Biochemist: What surface does this antibody cover? The target is the SseB protein N-terminal domain-containing protein from Eubacteriales, and the binder is an Fv with a heavy and a light chain, each numbered sequentially.
Target: MFKDLFKKKEVVDNNINFDVLVEKVKKMPFKEGQNFLWKETFSLDKWNFITKPVMDINDPRPFIGEVEGKGWMYVFTDGPHARKFGEAQRLVNADGSINTIAMEPAKAVEWLCKWEESGVYGIMFNAGEFCWFAPIANLKPIMEYLNGGNA
Starting design: VH: QVHLVQSGAEVKEPGSSVTVSCKASGGIFIFYAVSWVRQAPGQGLEWMGGIEPFHKTATSAQRFQGRVTFTADESTTTVYMDLSSLRSDDTAVYYCARVPSMFNPKPKPTSDDDLPSWGQGTLVTVSS VL: EIVMTQSPATLSLSSGERATLSCRASRSISDDLAWYQQKPGQAPRLLIYDASNRATGFSARFAGSGSGTEFTLTISSLQSEDSAIYYCQQDYYELIWTFGQGTKVEIK

Predicted complex (target, then binder):
């Protein structure tokens, strides 16, 4: 009994496996699944944006990809997901390390709105098999809805 | 802004197969799923299934399982419905409809572009 | 499968009368209910989404209400252009839709 509760708490609380979460939400009622995924996404301590390798560590630049002619930023729930993507995309430093920009979700949304003004269209979380995504323009409405505001 | 254009009318023999295409223009193709609905003459609307193109997740109504296949081609922004083993009661107008994907959330629609969009329909006639 | 049942099958009323169309879901679908209007030779046209929100281009004479299993479409003052078949539709799970059988609204 207590072992099961402890195990479930560990999975749910601080180290939620978002790959498992994505598979779970596909089987949920549509709106309930969306709300659950984004509630957990906004409950993260930090959003981790992968950057290009840079010669000057004091001027990190976010990696921006292209999908259907539009700019996209890549964000990760944790270091392991960011490393997997960075290694696959050859975004590693000469010493093999991966650079990220880590922000609290609310600050990240404000920062992303500035990138949207410069032509970046969307973000992808955990790019790969278990990704989810949004246009940057949707993030503030989502955040306000989850906080009980009108969107 | 987003337009769904379907392939033209077809006349088919019983036992053959048909492919109806649904080309999307405007918007980001991976943000949307496509549902398929048919309507036999004088009958109601019947959901057939659909596909979410990014993860390529397809679902079909139980009565069409084994006969219908949904595919997506991101490079041409086109979704296909393939119906096999045609019979006379498959004569219908076939519609595609675009809807937001579960993985592209918007808490509340803010414009008509956030609501389901329908193609013009494709008449498939199965001769006897 | 979530079954949607509409009533009545046909509603014949005079111009200016109030039309009330009912839709029942076999299990709770929250507010995930749409109403479509379809005229002969046309694709269905979205009228109401999320049970109560009217789509752009429809008069305030159209109102949707309900949640859970019981839903209603009301046309407060029936006009000749409202003569059509009305379908309710649930979208509770992604890409899994069910339509009601339709209610034909006629002007006497």
């Amino acid at each position: 009994m207590f072992k099961d509760l402890f195990k479930k708490k560990e999975v749910v609380d601080n180290n939620i496996n978002f790959d498992v979460l994505v598979e779970k939400v596909k089987k949920m009622p549509f709106k309930e699944g969306q709300n659950f995924l984004w509630k957990e996404t906004f409950s993260l301590d930090k959003w981790n944006f992968i950057t290009k390798p840079v010669m000057d560590i004091n001027d990190p630049r976010p990696f921006i990809g292209e999908v259907e002619g539009k700019g996209w930023m890549y964000v990760f729930t944790d270091g392991p997901h960011a490393r997997k993507f960075g290694e696959a995309q050859r975004l590693v430093n000469a010493d093999g390390s991966i650079n990220t920009i880590a922000m609290e979700p609310a600050k990240a949304v404000e920062w992303l709105c500035k990138w949207e003004e410069s032509g970046v269209y969307g973000i992808m979380f955990n790019a790969g098999e278990f990704c989810w995504f949004a246009p940057i323009a949707n993030l503030k409405p989502i955040m306000e809805y989850l906080n009980g505001g009108n969107a | 802004q987003v337009h769904l254009v379907q392939s033209g009318a077809e006349v088919k023999e019983p036992g053959s197969s048909v492919t109806v295409s649904c080309k999307a223009s405007g918007g980001i193709f991976i943000f949307y799923a496509v549902s398929w609905v048919r309507q036999a003459p004088g009958q109601g609307l019947e959901w057939m299934g659909g596909i979410e193109p990014f993860h390529k997740t397809a679902t079909s109504a139980q009565r069409f399982q084994g006969r219908v296949t949904f595919t997506a081609d991101e490079s041409t922004t086109t979704v296909y419905m393939d119906l096999s083993s045609l019979r006379s009661d498959d004569t219908a107008v076939y519609y595609c409809a675009r809807v937001p994907s579960m993985f592209n959330p918007k808490p509340k629609p803010t414009s008509d572009d956030d609501l389901p969009s329908w193609g013009q329909g494709t008449l498939v006639t199965v001769s006897s | 499968e979530i079954v949607m049942t509409q009533s009545p099958a046909t509603l014949s009323l005079s111009s200016g009368e109030r039309a009330t169309l009912s839709c029942r879901a076999s299990r709770s679908i929250s507010d995930d209910l749409a109403w479509y209007q379809q005229k002969p030779g046309q694709a269905p046209r979205l009228l109401i989404y999320d049970a109560s929100n009217r789509a752009t281009g429809f008069s305030a004479r159209f109102a949707g209400s309900g949640s859970g299993t019981e839903f209603t479409l009301t046309i407060s003052s029936l006009q000749s252009e409202d003569s059509a078949i009305y379908y309710c539709q649930q979208d509770y799970y992604e890409l899994i839709w069910t339509f009601g059988q339709g209610t034909k609204v006629e002007i006497k």

Structural biologist: It covers a largely greasy surface built from helices, strands and loops, edged with charge. The heavy chain does most of the covering. Its CDR-H1 lies over Trp72, Tyr121 and Phe133 of the target, CDR-H2 reaches Cys131 and Phe133, and CDR-H3 runs from Val22 and Val25 to Ile142 and Tyr145. The light chain holds the Met28 to Phe30 stretch, and its Asp31, Asp32 and Asp50 form salt bridges with target Lys31. Nothing here comes from the bench: the structures are modelled, and so is every effect on binding.

Biochemist: Start with light Y92G, in CDR-L3. Does it improve complementarity at the interface with the target?

Structural biologist: No, predicted binding worsens by a large margin, and the starting design remains the incumbent. Light Tyr92 packs against target Pro29 and pairs backbone to backbone with Phe30. With Gly92 the model no longer places the binder reliably. Glycine has no side chain to cover Pro29, which probably matters here.

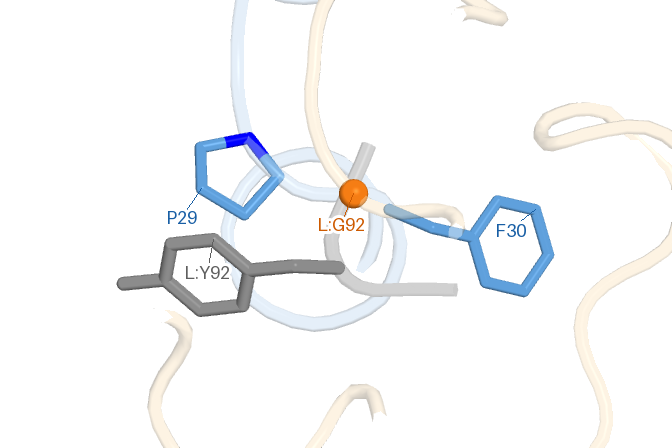
Close-up of light Y92G, with the old side chain in gray, the new one in orange and target Pro29 and Phe30 in blue. Only one of the repeated predictions is pictured each time, with dashes for its possible hydrogen bonds; some don't hold up in repeat predictions, and the text doesn't count them.

Biochemist: Next, heavy G27D + light Y93L, in CDR-H1 and CDR-L3. Is the result a stronger or weaker binder?

Structural biologist: Much weaker, by prediction, so the incumbent stays. Heavy Gly27 sits at the fringe, near target Glu68, while light Tyr93 packs on Met28 and Pro29. After the step, neither residue has a dependable modelled position. Asp27 may suffer from like charge near Glu68, but the two edits came together and the blame can't be divided.

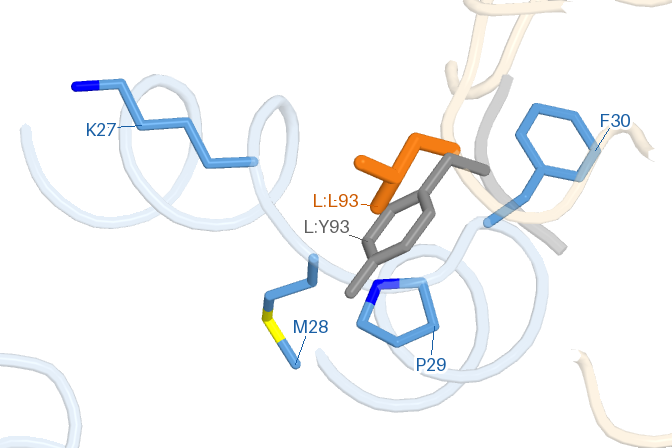
Close-up of light Y93L beside target Lys27, Met28, Pro29 and Phe30.

Biochemist: What about heavy I28V + heavy F31W, both in CDR-H1? Would they compromise the hold on the target?

Structural biologist: Yes, the model expects a weaker hold, and the incumbent is kept. Val28 still touches target Lys70 and Tyr121 but loses Glu68. Trp31 keeps Trp72, Tyr121, Phe133 and Pro135 and adds Ala134. Some neighbouring heavy-chain residues gain contacts too, so the contacts alone don't explain the drop.

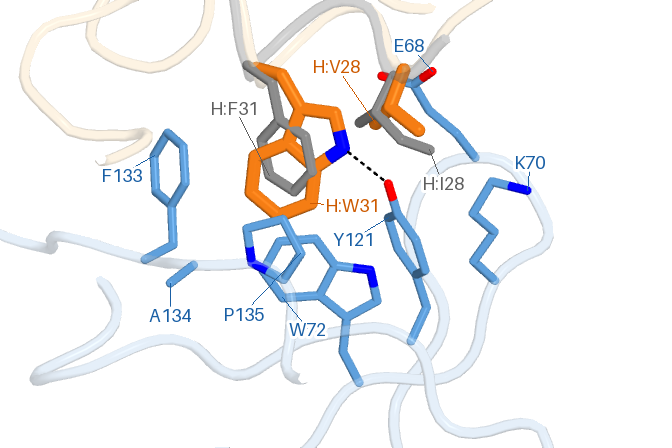
Close-up of heavy I28V + heavy F31W near target Glu68, Lys70, Trp72, Tyr121, Phe133, Ala134 and Pro135.

Biochemist: Now heavy F54I + heavy M102L, in CDR-H2 and CDR-H3. What change in affinity is predicted?

Structural biologist: Predicted affinity rises, and this pair becomes the incumbent. Ile54 keeps Phe54's packing on target Cys131 and Phe133. Leu102 keeps Val25, Phe30 and the backbone hydrogen bond to Gln34, and adds packing on Lys26 and Gln34. Nearby, heavy His55 gains a hydrogen bond to Lys26. Both new side chains stay nonpolar against a mostly nonpolar surface, which plausibly helps, though neither edit is isolated.

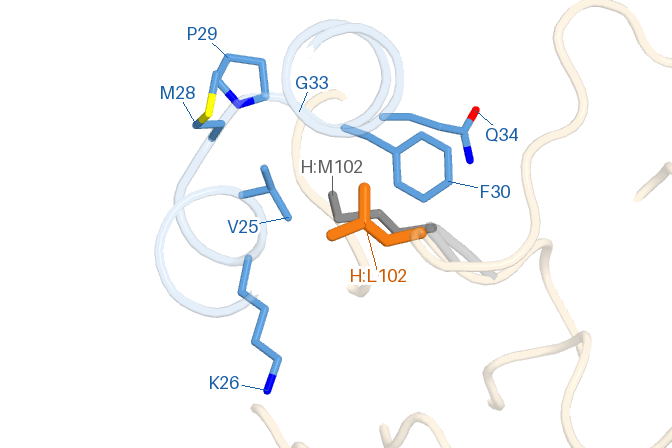
Close-up of heavy M102L near target Val25, Lys26, Phe30 and Gln34.

Biochemist: Take heavy F31M, in CDR-H1. Ranked against the incumbent, which binds more strongly?

Structural biologist: The variant, according to the model, and it is carried forward. Phe31 packs on target Trp72, Tyr121, Phe133 and Pro135; Met31 keeps all but Trp72. Perhaps a flexible, nonaromatic side chain settles more easily among these rings. This edit stands alone, so the gain belongs to it.

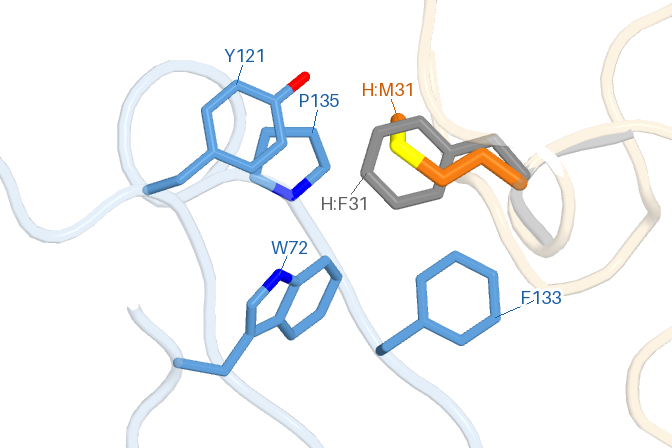
Close-up of heavy F31M near target Trp72, Tyr121, Phe133 and Pro135.

Biochemist: Then heavy I30F + heavy P105M, in CDR-H1 and CDR-H3. Is complementarity improved?

Structural biologist: Yes, predicted binding improves, and both edits join the incumbent. Ile30 packs on target Val67 and makes a backbone hydrogen bond to Glu68. Phe30 gives up that bond but spreads over Val67, Trp72, Met124 and Phe133. Met105 keeps Trp38, Ile142 and the backbone hydrogen bond to Asn138, trading Ala134 for Gln34 and Tyr145. Larger nonpolar side chains covering more of the surface would fit the gain, but the two edits can't be separated.

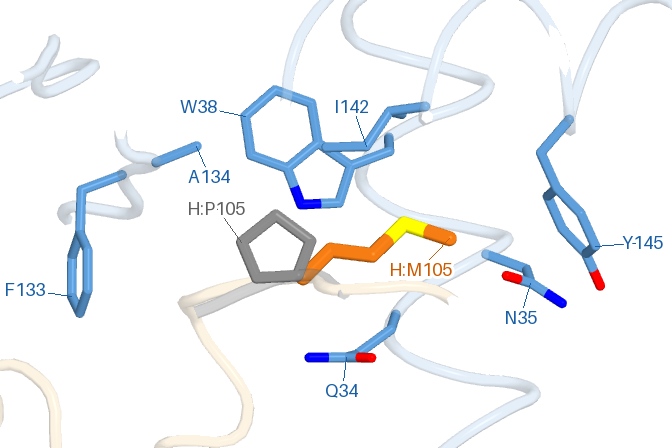
Close-up of heavy P105M near target Gln34, Trp38, Ala134, Ile142 and Tyr145.

Biochemist: Consider heavy P53L, in CDR-H2. Stronger or weaker?

Structural biologist: Stronger, by prediction, and Leu53 enters the incumbent. Neither Pro53 nor Leu53 makes a steady contact with the target, so the contacts offer no explanation.

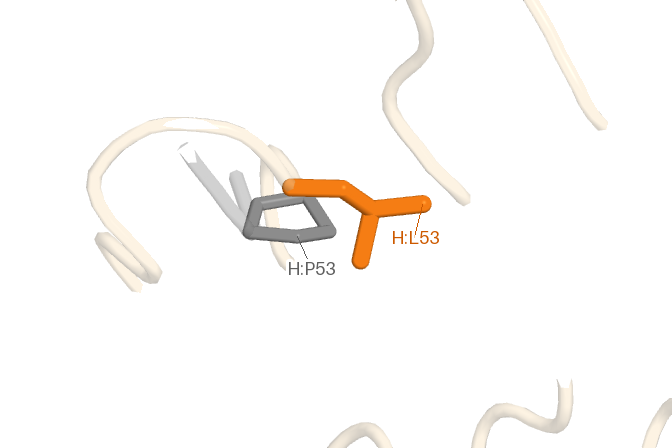
Close-up of heavy P53L, with no target residue near enough to be drawn.

Biochemist: Back to CDR-L3 with light Y92E + light E94L. Is the hold likely to suffer?

Structural biologist: Yes, the modelled hold weakens, and the incumbent stands. Glu92 still packs on target Pro29 and pairs with the backbone of Phe30, and Leu94 still packs on Phe30, as Glu94 did. A charged side chain is a poor match for nonpolar Pro29, which may count against Glu92, but the edits are not isolated.

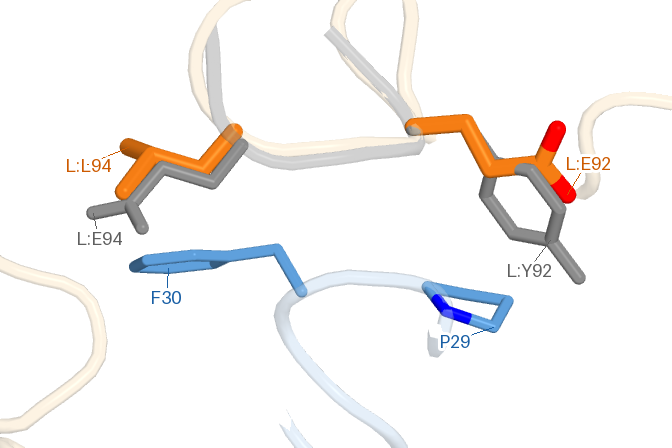
Close-up of light Y92E + light E94L beside target Pro29 and Phe30.

Biochemist: Try heavy G27E + heavy L102S, in CDR-H1 and CDR-H3. How does predicted affinity change?

Structural biologist: It falls, and the incumbent is retained. Glu27 stays at the fringe near target Glu68. Ser102 keeps Phe30 and the backbone hydrogen bond to Gln34 but loses Val25, and heavy Met31 loses Trp72. Serine is small and polar where leucine covers nonpolar surface, a likely handicap, though Glu27 may share the blame.

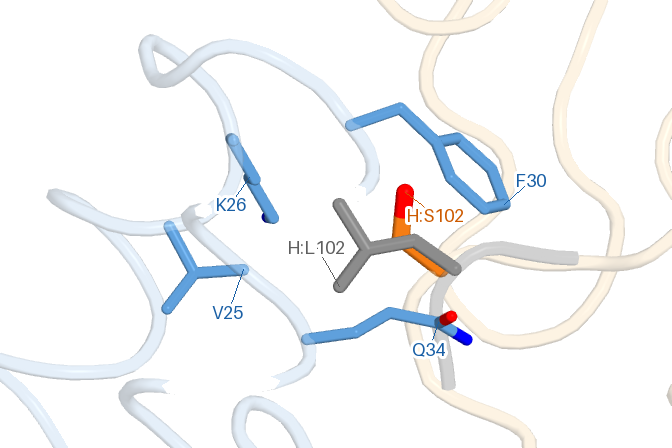
Close-up of heavy L102S near target Val25, Lys26, Phe30 and Gln34.

Biochemist: How does heavy F30L + light Y92F rank against the incumbent?

Structural biologist: The model sees them as about equal, so the incumbent is unchanged. Leu30 loses Phe30's packing on target Val67, Trp72, Met124 and Phe133 but makes a backbone hydrogen bond to Glu68, which may compensate. Phe92 keeps Tyr92's contacts with Pro29 and Phe30 without the hydroxyl.

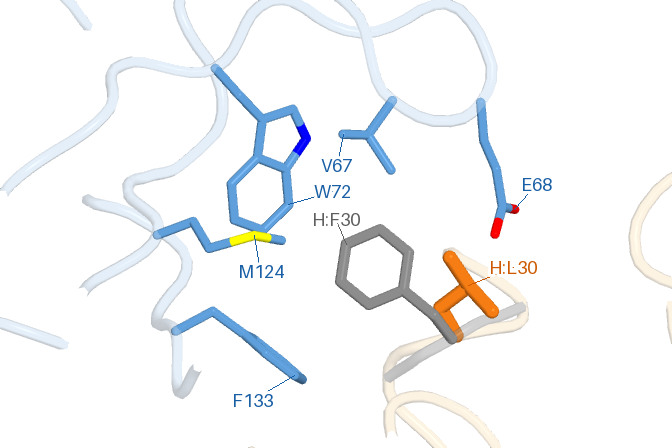
Close-up of heavy F30L near target Val67, Glu68, Trp72, Met124 and Phe133.

Biochemist: And heavy N104T, in CDR-H3? Does it improve complementarity?

Structural biologist: No, predicted binding is essentially unchanged, and Asn104 stays. Thr104 still packs on target Phe133, and its side chain adds a hydrogen bond to that residue's backbone. Its own backbone bonds to Gln34, but heavy Leu102 loses its bond there, and heavy Phe103 swaps packing on Phe133 for a backbone pairing. Gains and losses seem to cancel.

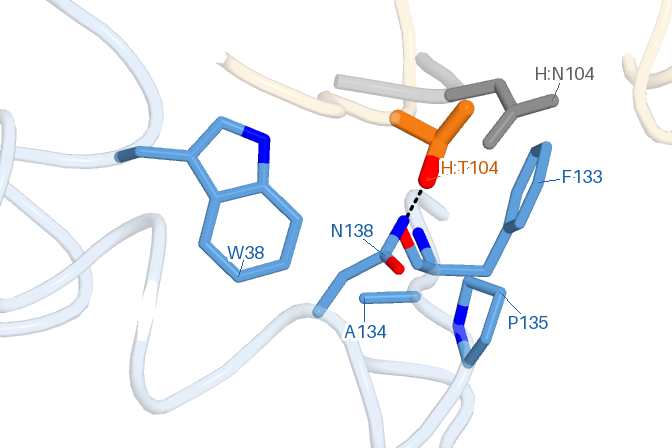
Close-up of heavy N104T near target Trp38, Phe133, Ala134, Pro135 and Asn138.

Biochemist: Next is heavy I28Y + heavy P107V, in CDR-H1 and CDR-H3. Stronger or weaker?

Structural biologist: Weaker, by prediction, and the incumbent holds. Tyr28 keeps Ile28's packing on target Glu68, Lys70, Trp72 and Tyr121 and adds a hydrogen bond to Trp72. Val107 keeps Pro141, Ile142 and Tyr145. Elsewhere, though, heavy Met31 loses Pro135, Ile54 loses Cys131 and Phe103 loses Phe133. The bulkier Tyr28 may disturb its neighbours, but the pairing leaves that open.

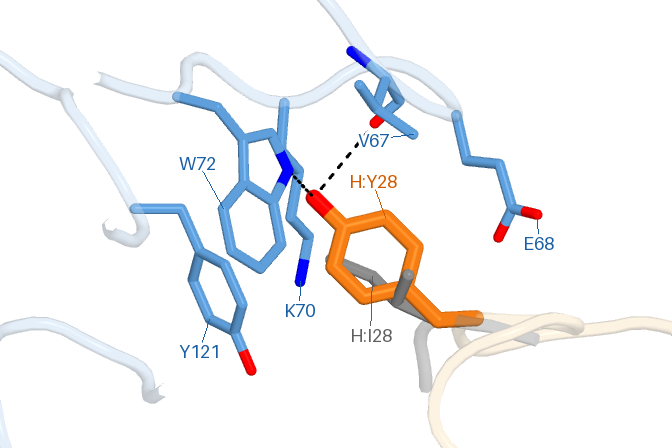
Close-up of heavy I28Y near target Val67, Glu68, Lys70, Trp72 and Tyr121.

Biochemist: Would heavy F103L + light Y93R, one edit in each CDR3, compromise the hold?

Structural biologist: Unlikely; the modelled hold stays about the same, and the incumbent is kept. Leu103 retains target Trp132 and Phe133 but loses Val22, Val25, Lys26 and Leu37. Arg93 still packs on Met28 and Pro29, and its side chain gains a hydrogen bond to the backbone of Lys27, which may offset some of that loss.

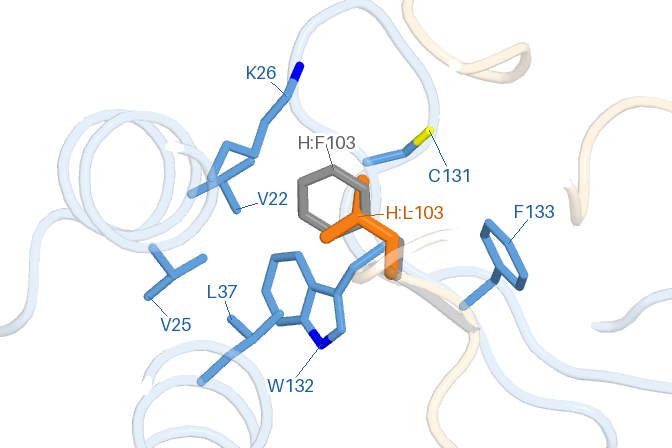
Close-up of heavy F103L near target Val22, Val25, Lys26, Leu37, Trp132 and Phe133.

Biochemist: What does heavy I54L + light Y92V do to predicted affinity?

Structural biologist: It holds steady, so the incumbent doesn't change. Leu54 packs on target Cys131 and Phe133 just as Ile54 does, and Val92 keeps Pro29 and the backbone pairing with Phe30. A few neighbouring contacts disappear. Leucine and isoleucine are alike in size and greasiness, which fits the flat result.

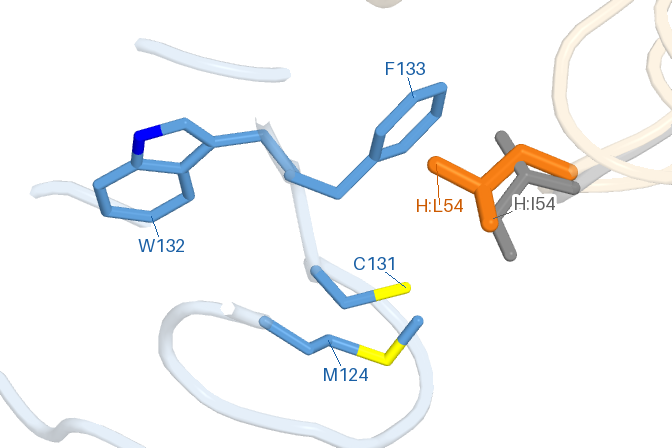
Close-up of heavy I54L near target Met124, Cys131, Trp132 and Phe133.

Biochemist: Rank light Y92I + light Y93I against the incumbent.

Structural biologist: They look equivalent in the predictions, and the incumbent remains. Ile92 keeps Tyr92's contacts with target Pro29 and Phe30. Ile93 has only marginal contact with the stretch from Lys26 to Phe30, where Tyr93 packs on Lys27, Met28 and Pro29. Evidently the model doesn't demand an aromatic ring at either position.

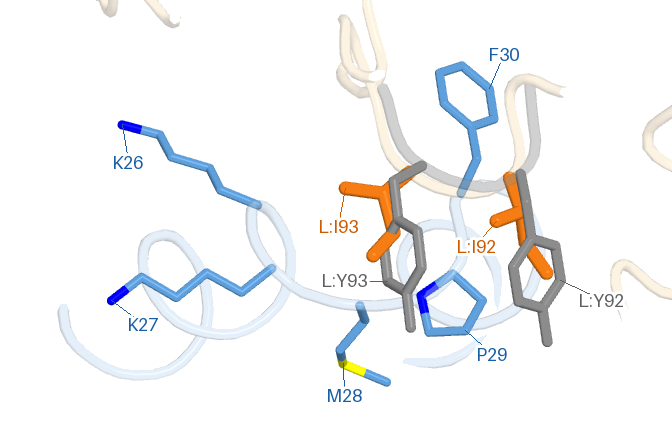
Close-up of light Y92I + light Y93I beside target Lys26, Lys27, Met28, Pro29 and Phe30.

Biochemist: Does heavy F103Y, in CDR-H3, improve complementarity?

Structural biologist: No, predicted binding is about the same, and Phe103 stays in the incumbent. Tyr103 keeps target Val22, Lys26, Leu37, Trp132 and Phe133 but loses Val25. Its side chain gains a hydrogen bond to the backbone of Val22, which may balance that loss.

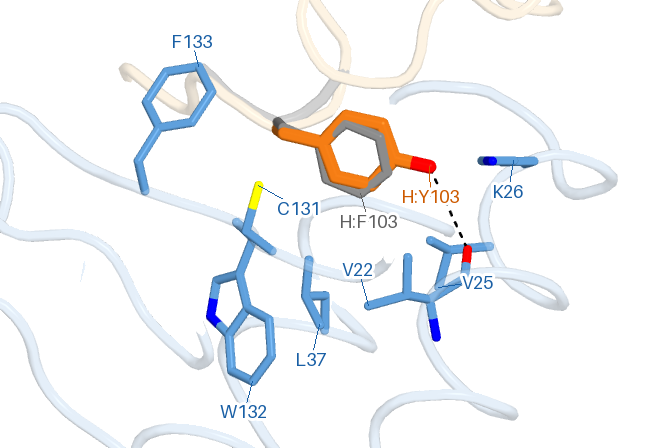
Close-up of heavy F103Y near target Val22, Val25, Lys26, Leu37, Trp132 and Phe133.

Biochemist: And heavy F103M, at the same position: stronger or weaker?

Structural biologist: Neither; the model rates it comparable, and the incumbent is not replaced. Met103 holds target Val22, Leu37, Trp132 and Phe133, gives up Val25 and Lys26, and gains a backbone pairing with Phe133. Methionine is also large and nonpolar, so it plausibly fills much the same role.

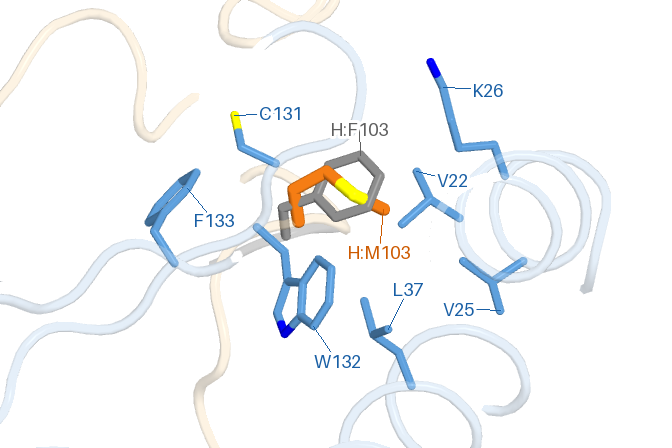
Close-up of heavy F103M near target Val22, Val25, Lys26, Leu37, Trp132 and Phe133.

Biochemist: Which design is the overall best, then?

Structural biologist: The incumbent that emerged from heavy P53L. It carries heavy I30F + F31M + P53L + F54I + M102L + P105M, with the light chain unaltered, and is predicted to bind far better than the start.
Final design: VH: QVHLVQSGAEVKEPGSSVTVSCKASGGIFFMYAVSWVRQAPGQGLEWMGGIELIHKTATSAQRFQGRVTFTADESTTTVYMDLSSLRSDDTAVYYCARVPSLFNMKPKPTSDDDLPSWGQGTLVTVSS VL: EIVMTQSPATLSLSSGERATLSCRASRSISDDLAWYQQKPGQAPRLLIYDASNRATGFSARFAGSGSGTEFTLTISSLQSEDSAIYYCQQDYYELIWTFGQGTKVEIK

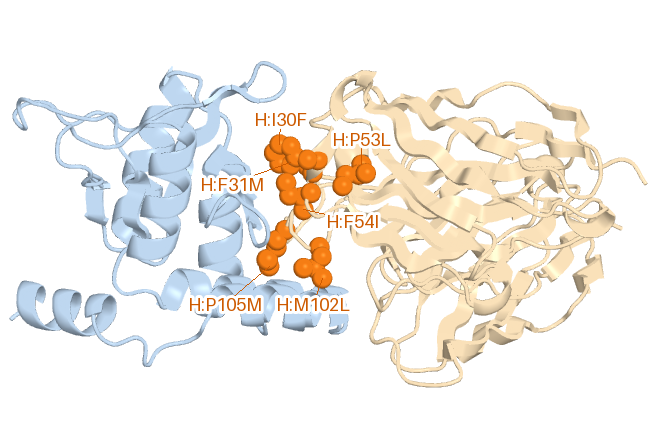
The whole final complex, with the target in pale blue, the binder in pale orange and the side chains that differ from the start as orange spheres.

Biochemist: What does this target want from a binder?

Structural biologist: Mostly nonpolar side chains from the heavy chain, if the predictions hold. In CDR-H1, they favor Met31 over phenylalanine among Trp72, Tyr121, Phe133 and Pro135. Position 30 accepts Phe or Leu, and Ile28 is best left alone, since Val and Tyr each appeared in a weaker pair. In CDR-H2, Ile or Leu suits position 54 over Cys131 and Phe133, while Leu53 helps for reasons the contacts don't show.

In CDR-H3, position 102 favors Leu, with Ser suspect. Position 103 tolerates Phe, Tyr, Met and probably Leu, all sizeable. Met105 suits the patch around Trp38, Ile142 and Tyr145, though its gain is shared with Phe30.

On the light chain, position 92 needs a side chain over Pro29: Tyr, Phe, Val and Ile all appear acceptable, Gly does not, and Glu is doubtful. Position 93 is looser, accepting Ile or Arg in pairs. Keeping the aspartates that face Lys31 makes sense on charge grounds, though no step tests them. Finally, avoid acids at heavy position 27, near Glu68: both pairs containing one are predicted to be weaker, though neither isolates it.